# Designing a minibinder against RaiA

Our target was the ribosome-associated translation inhibitor RaiA, from the Patescibacteria group.

Target sequence, possibly a single domain: MEIIFKSKNFSLTPSVEDYVQKKIKTLEKFLKNFNQETIKFEVEVGRTTYHHRSGDIFRAEINLSLGGRLLRAESEQDDLFAAIDEVRDDLEQEIKKFKAKKDTIFIRGARSIKKKFGLSGLARFKE

Starting binder: DREEIRRLIEEVKRLIRELRENGDIDEEEEDELFQFMRMVIRQAAGDTEEMIRALEYFIRMLREIARARRSQ

Structure prediction before any mutation:
């Protein structure tokens, strides 16, 4: 897996990079069945340009290249680590949704073929 | 394994063409089976394990089509 860091209006520190890497590592269990050489995370962290006396707003964004698709999550919070946490959680849900959609499309197509050609004795996909 | 996937795709193509040449399927059925092959490849892109499993399952489906048509 490859991880690329970018920042906007923000100096990346080792502690921020380490935190992001730790959170991405918690997603690996959902990615085991994909070709690891094709998995890429592009991480952007930064401050928003709209600032006032109310303090900084931080933005985190992760783009995941997975299975020929791009999955994306972003968050804006008054705490950068909170934004990273929300992005990680949202990305987990996007991964699960992507995997479920792929299975549904194939199962429907296989069922259509089995019905058309009368293959009622053939075991189901993934059995 | 890109080489294993390539072998499986070639086997799918060979089986579909064999069914057509033997008269087990007509042209419309042949087109539908090739469309399904393309759907498998598109949906499993970037997921090597899933593509191998899906292609192996499709090969079993093609062999069962041949068997079913001979039994009629």
């Amino acid at each position: 897996m490859e991880i690329i860091f970018k920042s906007k209006n923000f100096s990346l520190t080792p502690s921020v990079e380490d935190y992001v890497q730790k959170k991405i590592k918690t997603l690996e269990k959902f990615l085991k069945n994909f070709n690891q050489e094709t998995i890429k995370f592009e991480v952007e962290v930064g401050r928003t340009t709209y600032h006032h006396r109310s303090g900084d707003i931080f933005r985190a964004e992760i783009n995941l290249s997975l299975g020929g698709r791009l999955l994306r999550a972003e968050s804006e919070q008054d705490d950068l680590f909170a934004a990273i946490d929300e992005v990680r959680d949202d990305l987990e849900q996007e991964i699960k949704k992507f995997k479920a959609k792929k299975d549904t499309i194939f199962i429907r197509g296989a069922r259509s073929i089995k019905k058309k050609f009368g293959l009622s004795g053939l075991a189901r996909f993934k059995e | 394994d890109r080489e294993e996937i390539r072998r499986l795709i070639e086997e799918v193509k060979r089986l579909i063409r064999e069914l057509r040449e033997n008269g087990d399927i007509d042209e419309e059925e042949e087109d539908e089976l090739f469309q399904f092959m393309r759907m498998v490849i598109r949906q499993a892109a970037g997921d090597t394990e899933e593509m191998i499993r899906a292609l192996e399952y499709f090969i079993r489906m093609l062999r069962e089509i041949a068997r079913a048509r001979r039994s009629q």

Every structure and outcome here was computed, and none was confirmed by experiment.

## 1. E29N/F36V/V40S

The first step, E29N/F36V/V40S, was flagged in the prediction as probably binding more loosely than the starting design. All three positions lay on the binder's second helix. E29 had rested against target F117, V40 against target F106, and the ring of F36 across target F106, G109, A110 and I113.

The variant could not be placed on the target with confidence. Smaller side chains plausibly left that nonpolar surface uncovered, though we could not single out one mutation. We kept the starting design.

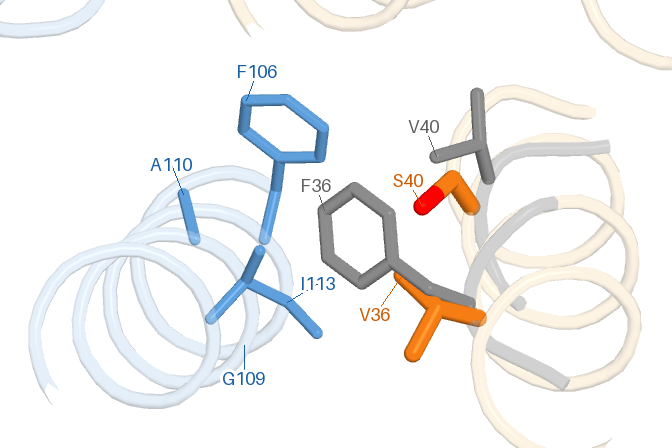
F36V/V40S laid onto the earlier design's pose, with old side chains in gray, new ones in orange, and target F106, G109, A110 and I113 in blue. Only one of the repeated predictions is pictured each time, with dashes for its possible hydrogen bonds; the text counts only contacts that most of the models share.

## 2. Q43H/E50R/A68F

Against the best design so far, Q43H/E50R/A68F likely lost on predicted binding. Binder Q43 had touched target I105, while A68, on the third helix, had only grazed target F117 and L119. Binder E50 had packed against target F125 and formed a salt bridge with K126, despite the target's acidic D103 nearby.

No reliable pose emerged. Arginine might have suited D103, but it would have put a positive charge beside K126. That was one possible cost among three mutations, and we kept none of them.

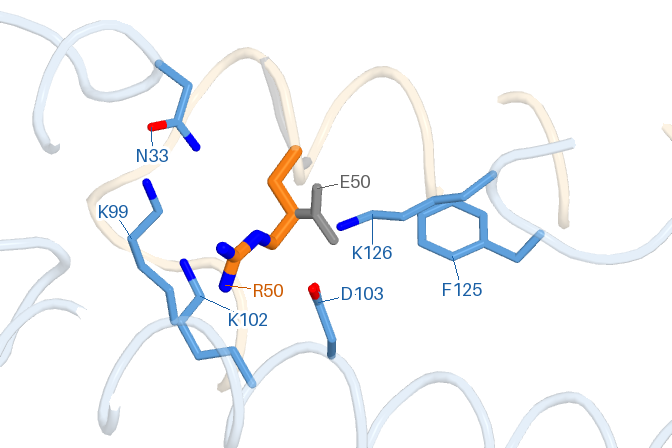
E50R superimposed on the earlier pose, with target residues including D103, F125 and K126.

## 3. Y57T

The modelled grip of the Y57T variant on the target loosened, so we retained tyrosine. Consider what this third-helix residue had been doing. Its ring lay among target F106, L122, A123, R124 and F125, and it made hydrogen bonds to target K114 and the backbone of A123.

The new pose was uncertain, but here the loss belonged to a single mutation. Threonine also offered a hydroxyl, yet was presumably too short to fill the space or reach the same partners.

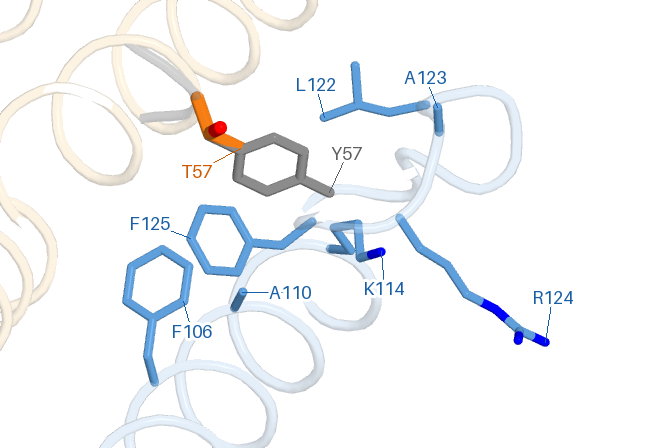
Y57T on the earlier pose, amid target F106, K114, L122, A123, R124 and F125.

## 4. F36I/Q43E/A68Y

For F36I/Q43E/A68Y, the computed call was weaker binding than the best design so far, and we moved on without it. Isoleucine kept binder position 36 hydrophobic but removed the flat ring lying over target G109 and A110. Meanwhile, Q43E added charge near target I105, and A68Y added bulk near target F117 and L119.

Without a trustworthy pose, we could only infer a reason. Glycine and alanine leave a shallow hollow on a helix, which a ring may have covered better than a branched chain.

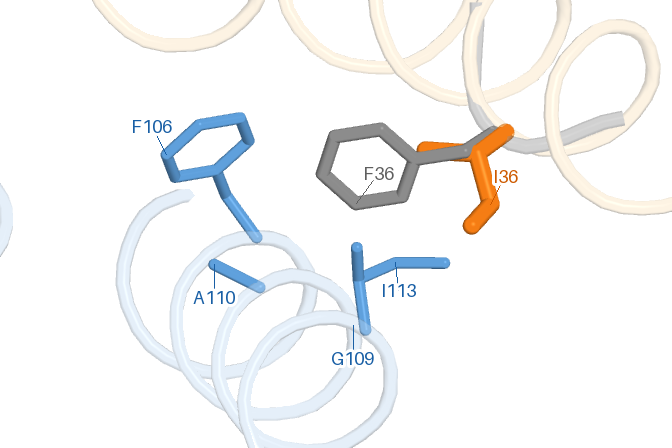
F36I overlaid on the earlier pose beside target F106, G109, A110 and I113.

## 5. R42V

The prediction marked R42V as probably indistinguishable from the best design so far. Neither arginine nor valine made a lasting contact with the target from this second-helix position, which may explain why removing a charge mattered so little. R42 stayed.

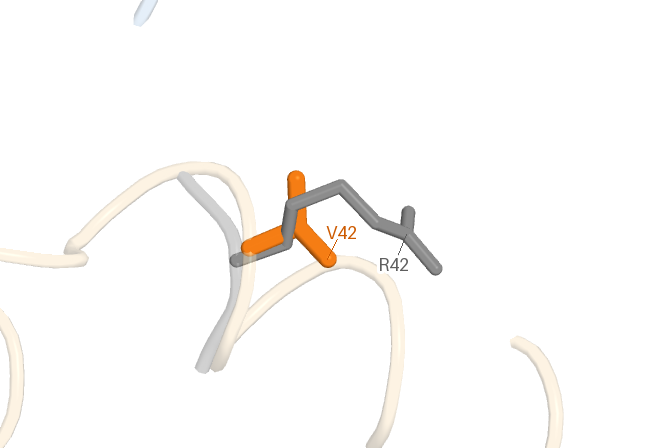
R42V, with no target residue near enough to draw.

## 6. A54M

Compared with the best design so far, A54M likely won on predicted binding, and we carried it forward. Alanine, on the binder's third helix, had already touched target F106 and F125, and methionine kept the same partners. Its longer, flexible side chain probably filled the space against those rings more completely. Elsewhere, the binder's loop residue I25 gained contact with target F117, which may also have helped.

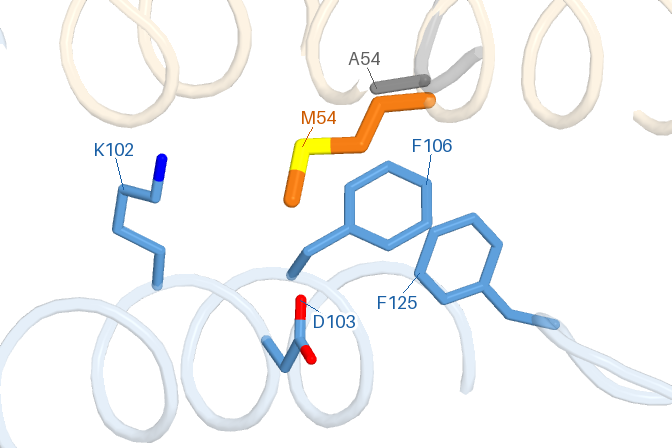
A54M with target K102, D103, F106 and F125.

## 7. I25M/F36I/A44E

With I25M/F36I/A44E, the predicted hold on the target loosened greatly, and the A54M design stood. Binder I25 had leaned on target F117, F36 had covered the target helix from F106 to I113, and A44 had just brushed target K102.

We had no dependable pose to inspect. This was the third unfavorable variant to replace F36, which made the missing ring a reasonable suspect, although other mutations had accompanied it every time.

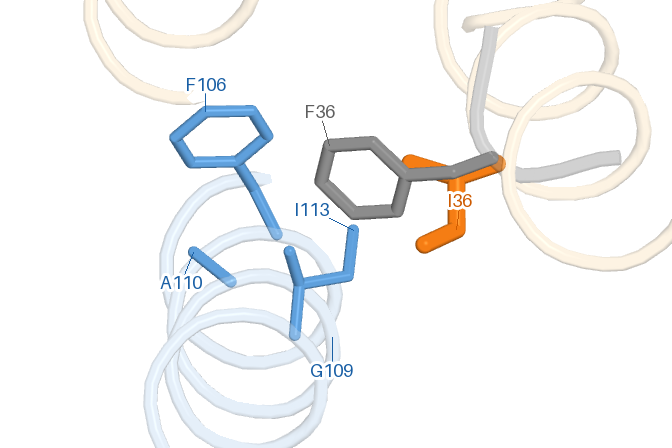
F36I placed on the earlier pose against target F106, G109, A110 and I113.

## 8. A45S

The computed verdict on A45S was unchanged binding, so we left it behind. In the loop between the binder's second and third helices, serine skimmed target G67 much as alanine had. Binder E32 gained packing against target K116, while binder G46 lost a backbone hydrogen bond with target N35. Those shifts may have offset each other.

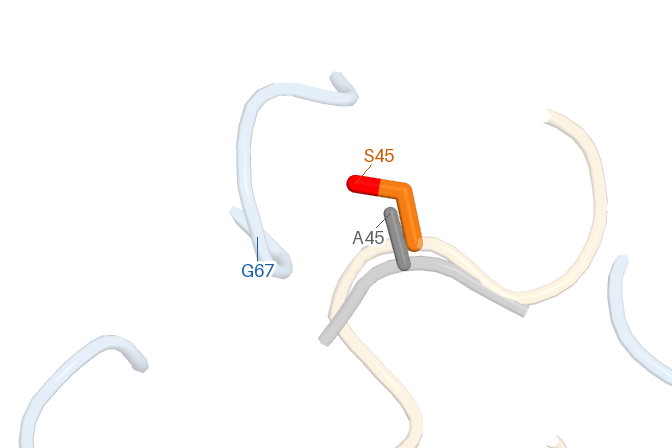
A45S beside target G67.

## 9. Y57I/F58L/I65Y

Y57I/F58L/I65Y was flagged as probably far looser in predicted binding than the best design so far, and was dropped. All three mutations fell on the third helix. Binder F58 had only brushed target I113, whereas I65 had nestled against target F117 and L119.

The variant's placement was unresolved, but an isoleucine side chain could not supply Y57's hydrogen bonds to target K114 and A123. Given step 3, losing tyrosine probably contributed, and the other mutations may have deepened the loss.

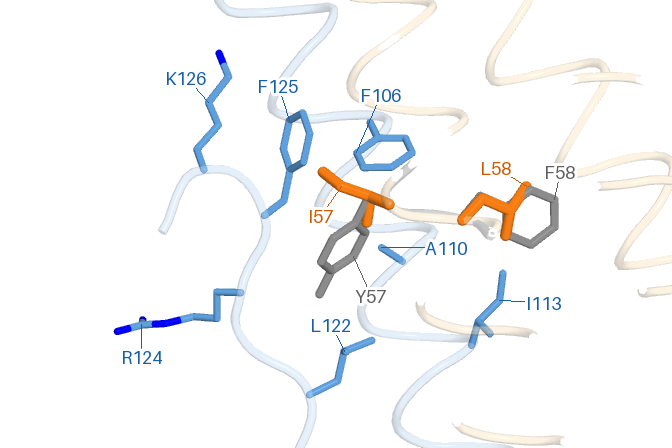
Y57I/F58L laid over the earlier pose, with target residues including F106, I113, L122 and F125.

## 10. A44L/F58N/E64I

Against the best design so far, A44L/F58N/E64I likely lost heavily on computed binding, and we discarded it. The old contacts hardly explained so large a drop. Binder A44 and F58 had merely grazed target K102 and I113, respectively, and E64 had rested on target L119.

No convincing pose was found. One possibility was that F58 supported the binder's own hydrophobic core, where a polar asparagine would have fitted poorly.

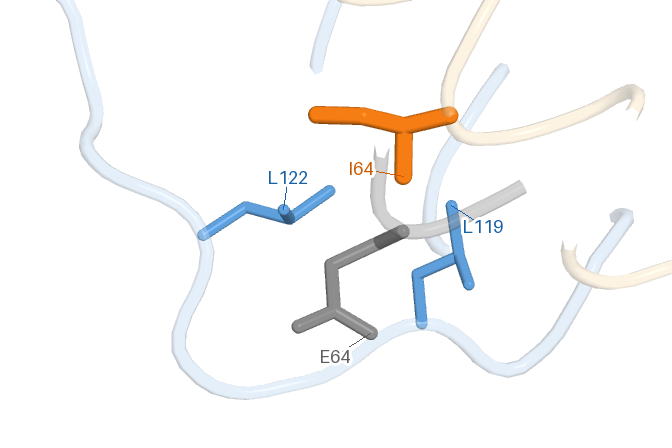
E64I with target L119 and L122.

## 11. Q43I

The predicted grip of the Q43I variant tightened, making it the best design so far. From the second helix, glutamine had packed against target I105 alone. Isoleucine kept that contact and also reached target K102 and F106.

Why might a hydrophobic residue suit a lysine neighbor? Most of lysine's side chain is hydrocarbon, so K102 probably joined I105 and F106 in offering a nonpolar patch.

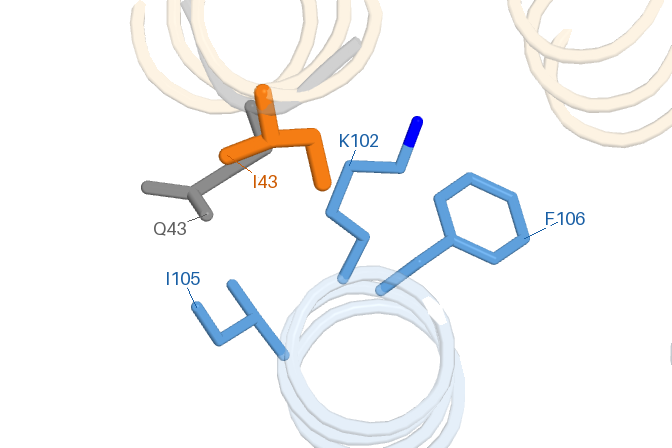
Q43I next to target K102, I105 and F106.

## 12. A68Q

For A68Q, the modelled binding call was no change. Alanine, late in the third helix, had no persistent target contact in this design, while glutamine formed a hydrogen bond to the backbone of target G118. An exposed hydrogen bond often just replaces one with water, which may be why this one brought no clear benefit. We retained alanine.

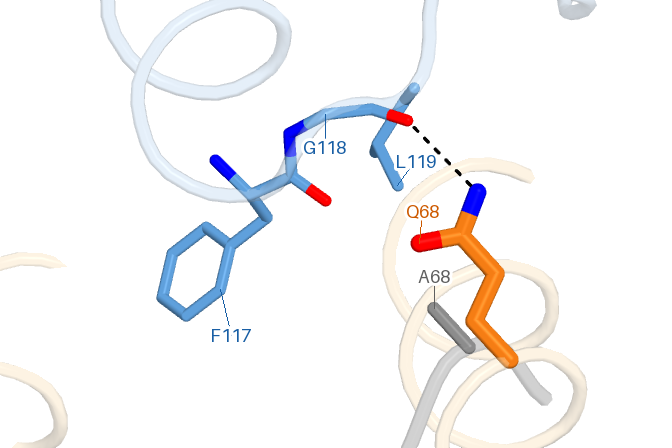
A68Q near target F117, G118 and L119.

## 13. E29D/F58M/E64G

E29D/F58M/E64G came out of the prediction as probably no different from the best design so far, and was not adopted. Binder D29 kept contact with target F117 and added a salt bridge to K116. M58 had no stable target contact, and G64 scarcely reached target L119. Elsewhere, binder M61 gained target K114, while binder I65 lost L119.

Gains may have balanced losses. At least in this combination, neither the F58 ring nor the E64 side chain was indispensable.

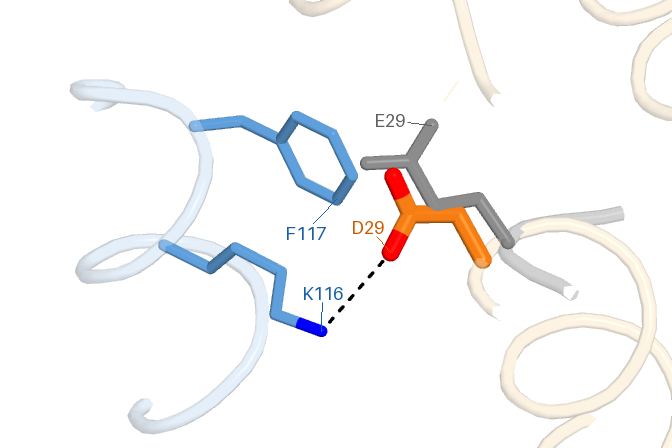
E29D alongside target K116 and F117.

## 14. R60M

Set against the best design so far, R60M likely tied on predicted binding. On the third helix, methionine settled against target L122, which arginine had only skimmed. However, binder Y57 lost its own contact with L122, so the mutation seemed to trade one contact for another. We stayed with arginine.

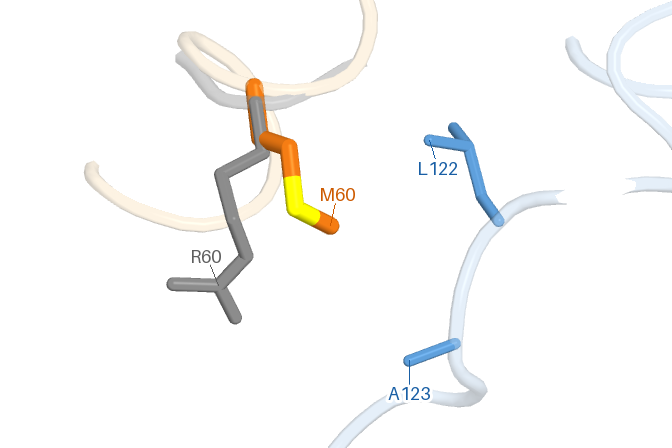
R60M with target L122 and A123.

## 15. E56R

The computed hold of the E56R variant neither tightened nor loosened. Although it sat right beside binder Y57, position 56 made no consistent target contact with either side chain. That probably explained why even a charge reversal was tolerated. E56 remained.

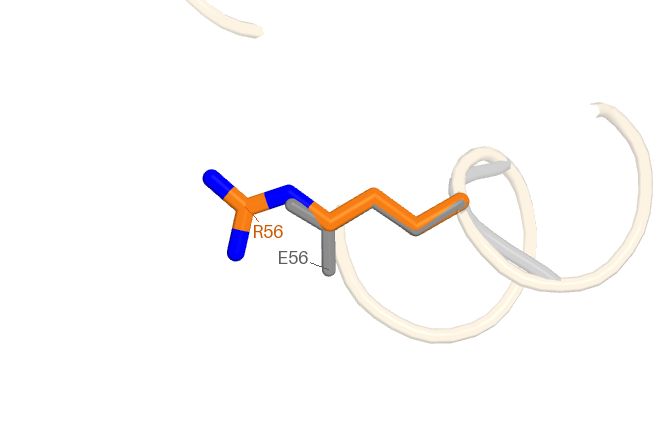
E56R, with no target residue within drawing distance.

## 16. D31N/A44N/E49V

The call on D31N/A44N/E49V was improved predicted binding, and all three mutations went forward. On the second helix, N44 made a hydrogen bond to target K102, which alanine had hardly reached. Binder position 31 still had no regular partner, and V49, on the third helix, lay against target N33 as glutamate had. Binder I43 lost its contact with target F106.

The new hydrogen bond was the most visible explanation, since an amide oxygen pairs well with lysine, but no variant tested A44N alone.

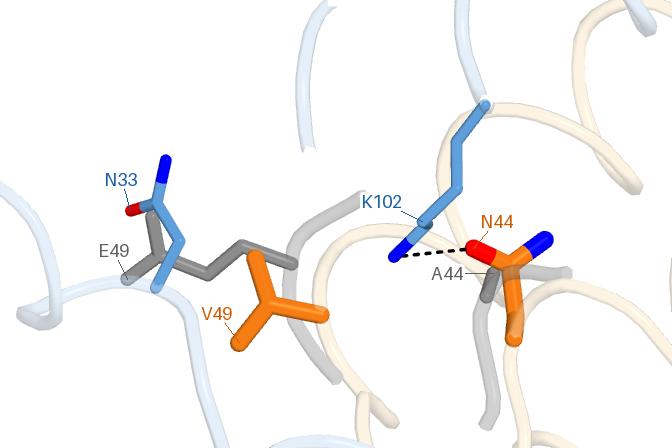
A44N/E49V with target N33 and K102.

## 17. A45N/Y57W/I65H

The prediction flagged A45N/Y57W/I65H as probably looser than the best design so far, so we set it aside. Binder W57 packed against target F106, A110 and F125, but lacked tyrosine's contact with R124 and its hydrogen bonds to K114 and the A123 backbone. Binder N45 met target G67, and H65 kept target F117 and L119.

Elsewhere, binder E50 lost its salt bridge to target K126 and M61 lost target A110, although I43 regained target F106 and R53 no longer sat near the like-charged K126. The missing polar bonds suggested that an aromatic ring alone was insufficient at position 57, with the caveat that three residues changed together.

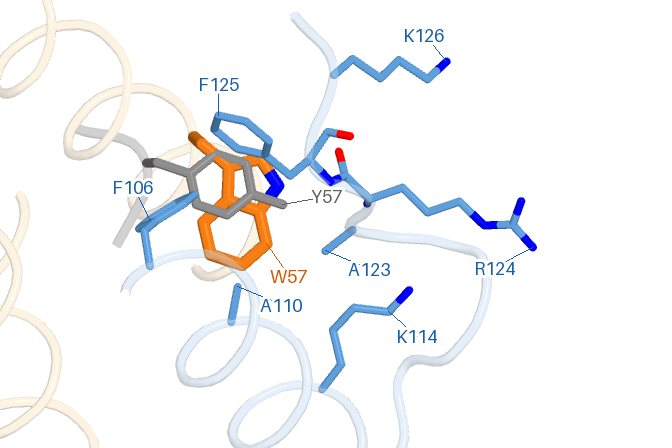
Y57W among target residues including F106, A110, K114, A123 and F125.

## 18. R2E/A45E/T48P

Against the best design so far, R2E/A45E/T48P likely won on modelled binding, and we kept the set. In the binder's loop, E45 packed against target G67, which alanine had only brushed. P48, at the start of the third helix, lightly touched target N33, F34 and N35, where threonine had made no lasting contact. Position 2, on the first helix, stayed out of the interface.

Closer loop packing, a backbone stiffened by proline, or extra negative charge facing a lysine-rich target could each have contributed. We could not separate them.

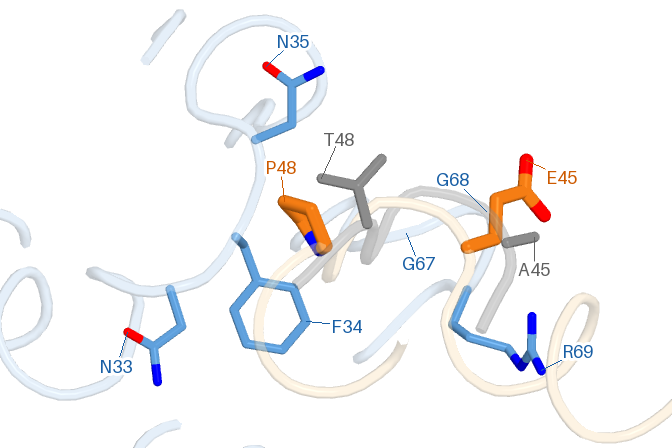
A45E/T48P with target N33, F34, N35, G67, G68 and R69.

## The final design and what the target wants

The design from step 18 was the best overall. It carried R2E/D31N/Q43I/A44N/A45E/T48P/E49V/A54M, had a confidently modelled interface, and was predicted to bind far better than the start.

Final binder: DEEEIRRLIEEVKRLIRELRENGDIDEEEENELFQFMRMVIRINEGDPVEMIRMLEYFIRMLREIARARRSQ

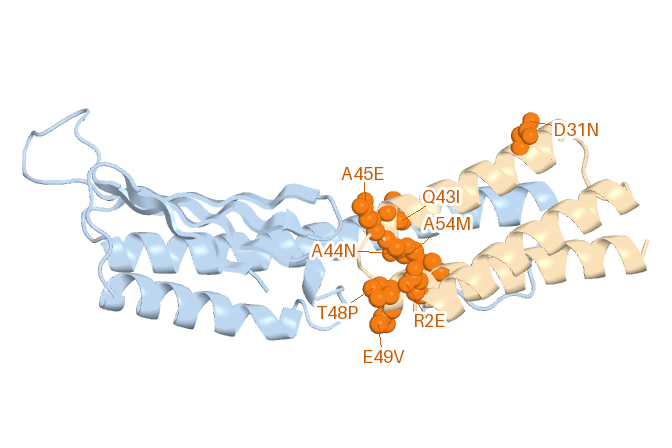
The whole final complex, with the target in pale blue, the binder in pale orange, and side chains that differ from the start as orange spheres.

So what did the predictions favor? First, they favored nonpolar cover along the target helix from I105 to F117, supplied by binder I25, L33, F36, M39, V40, M61 and I65. The gains we could trace to single mutations built on this: methionine at 54 against target F106 and F125, and isoleucine at 43 beside target K102.

Second, they favored tyrosine at binder position 57, combining ring packing with hydrogen bonds to target K114 and A123. Around it, the preferred design kept salt bridges from binder E32, D47 and E50 to target K116, K102 and K126, respectively. Asparagine at 44, glutamate at 45 and proline at 48 were favored too, though only as members of groups.

Finally, the predictions argued against replacing binder Y57 and, less directly, against shrinking F36 or making position 58 polar. The mutations tried at 42, 56, 60 and 68 brought no expected benefit, even when they added a contact. Side chains that better fitted the existing hydrophobic patch around target F106 were the better predicted choice.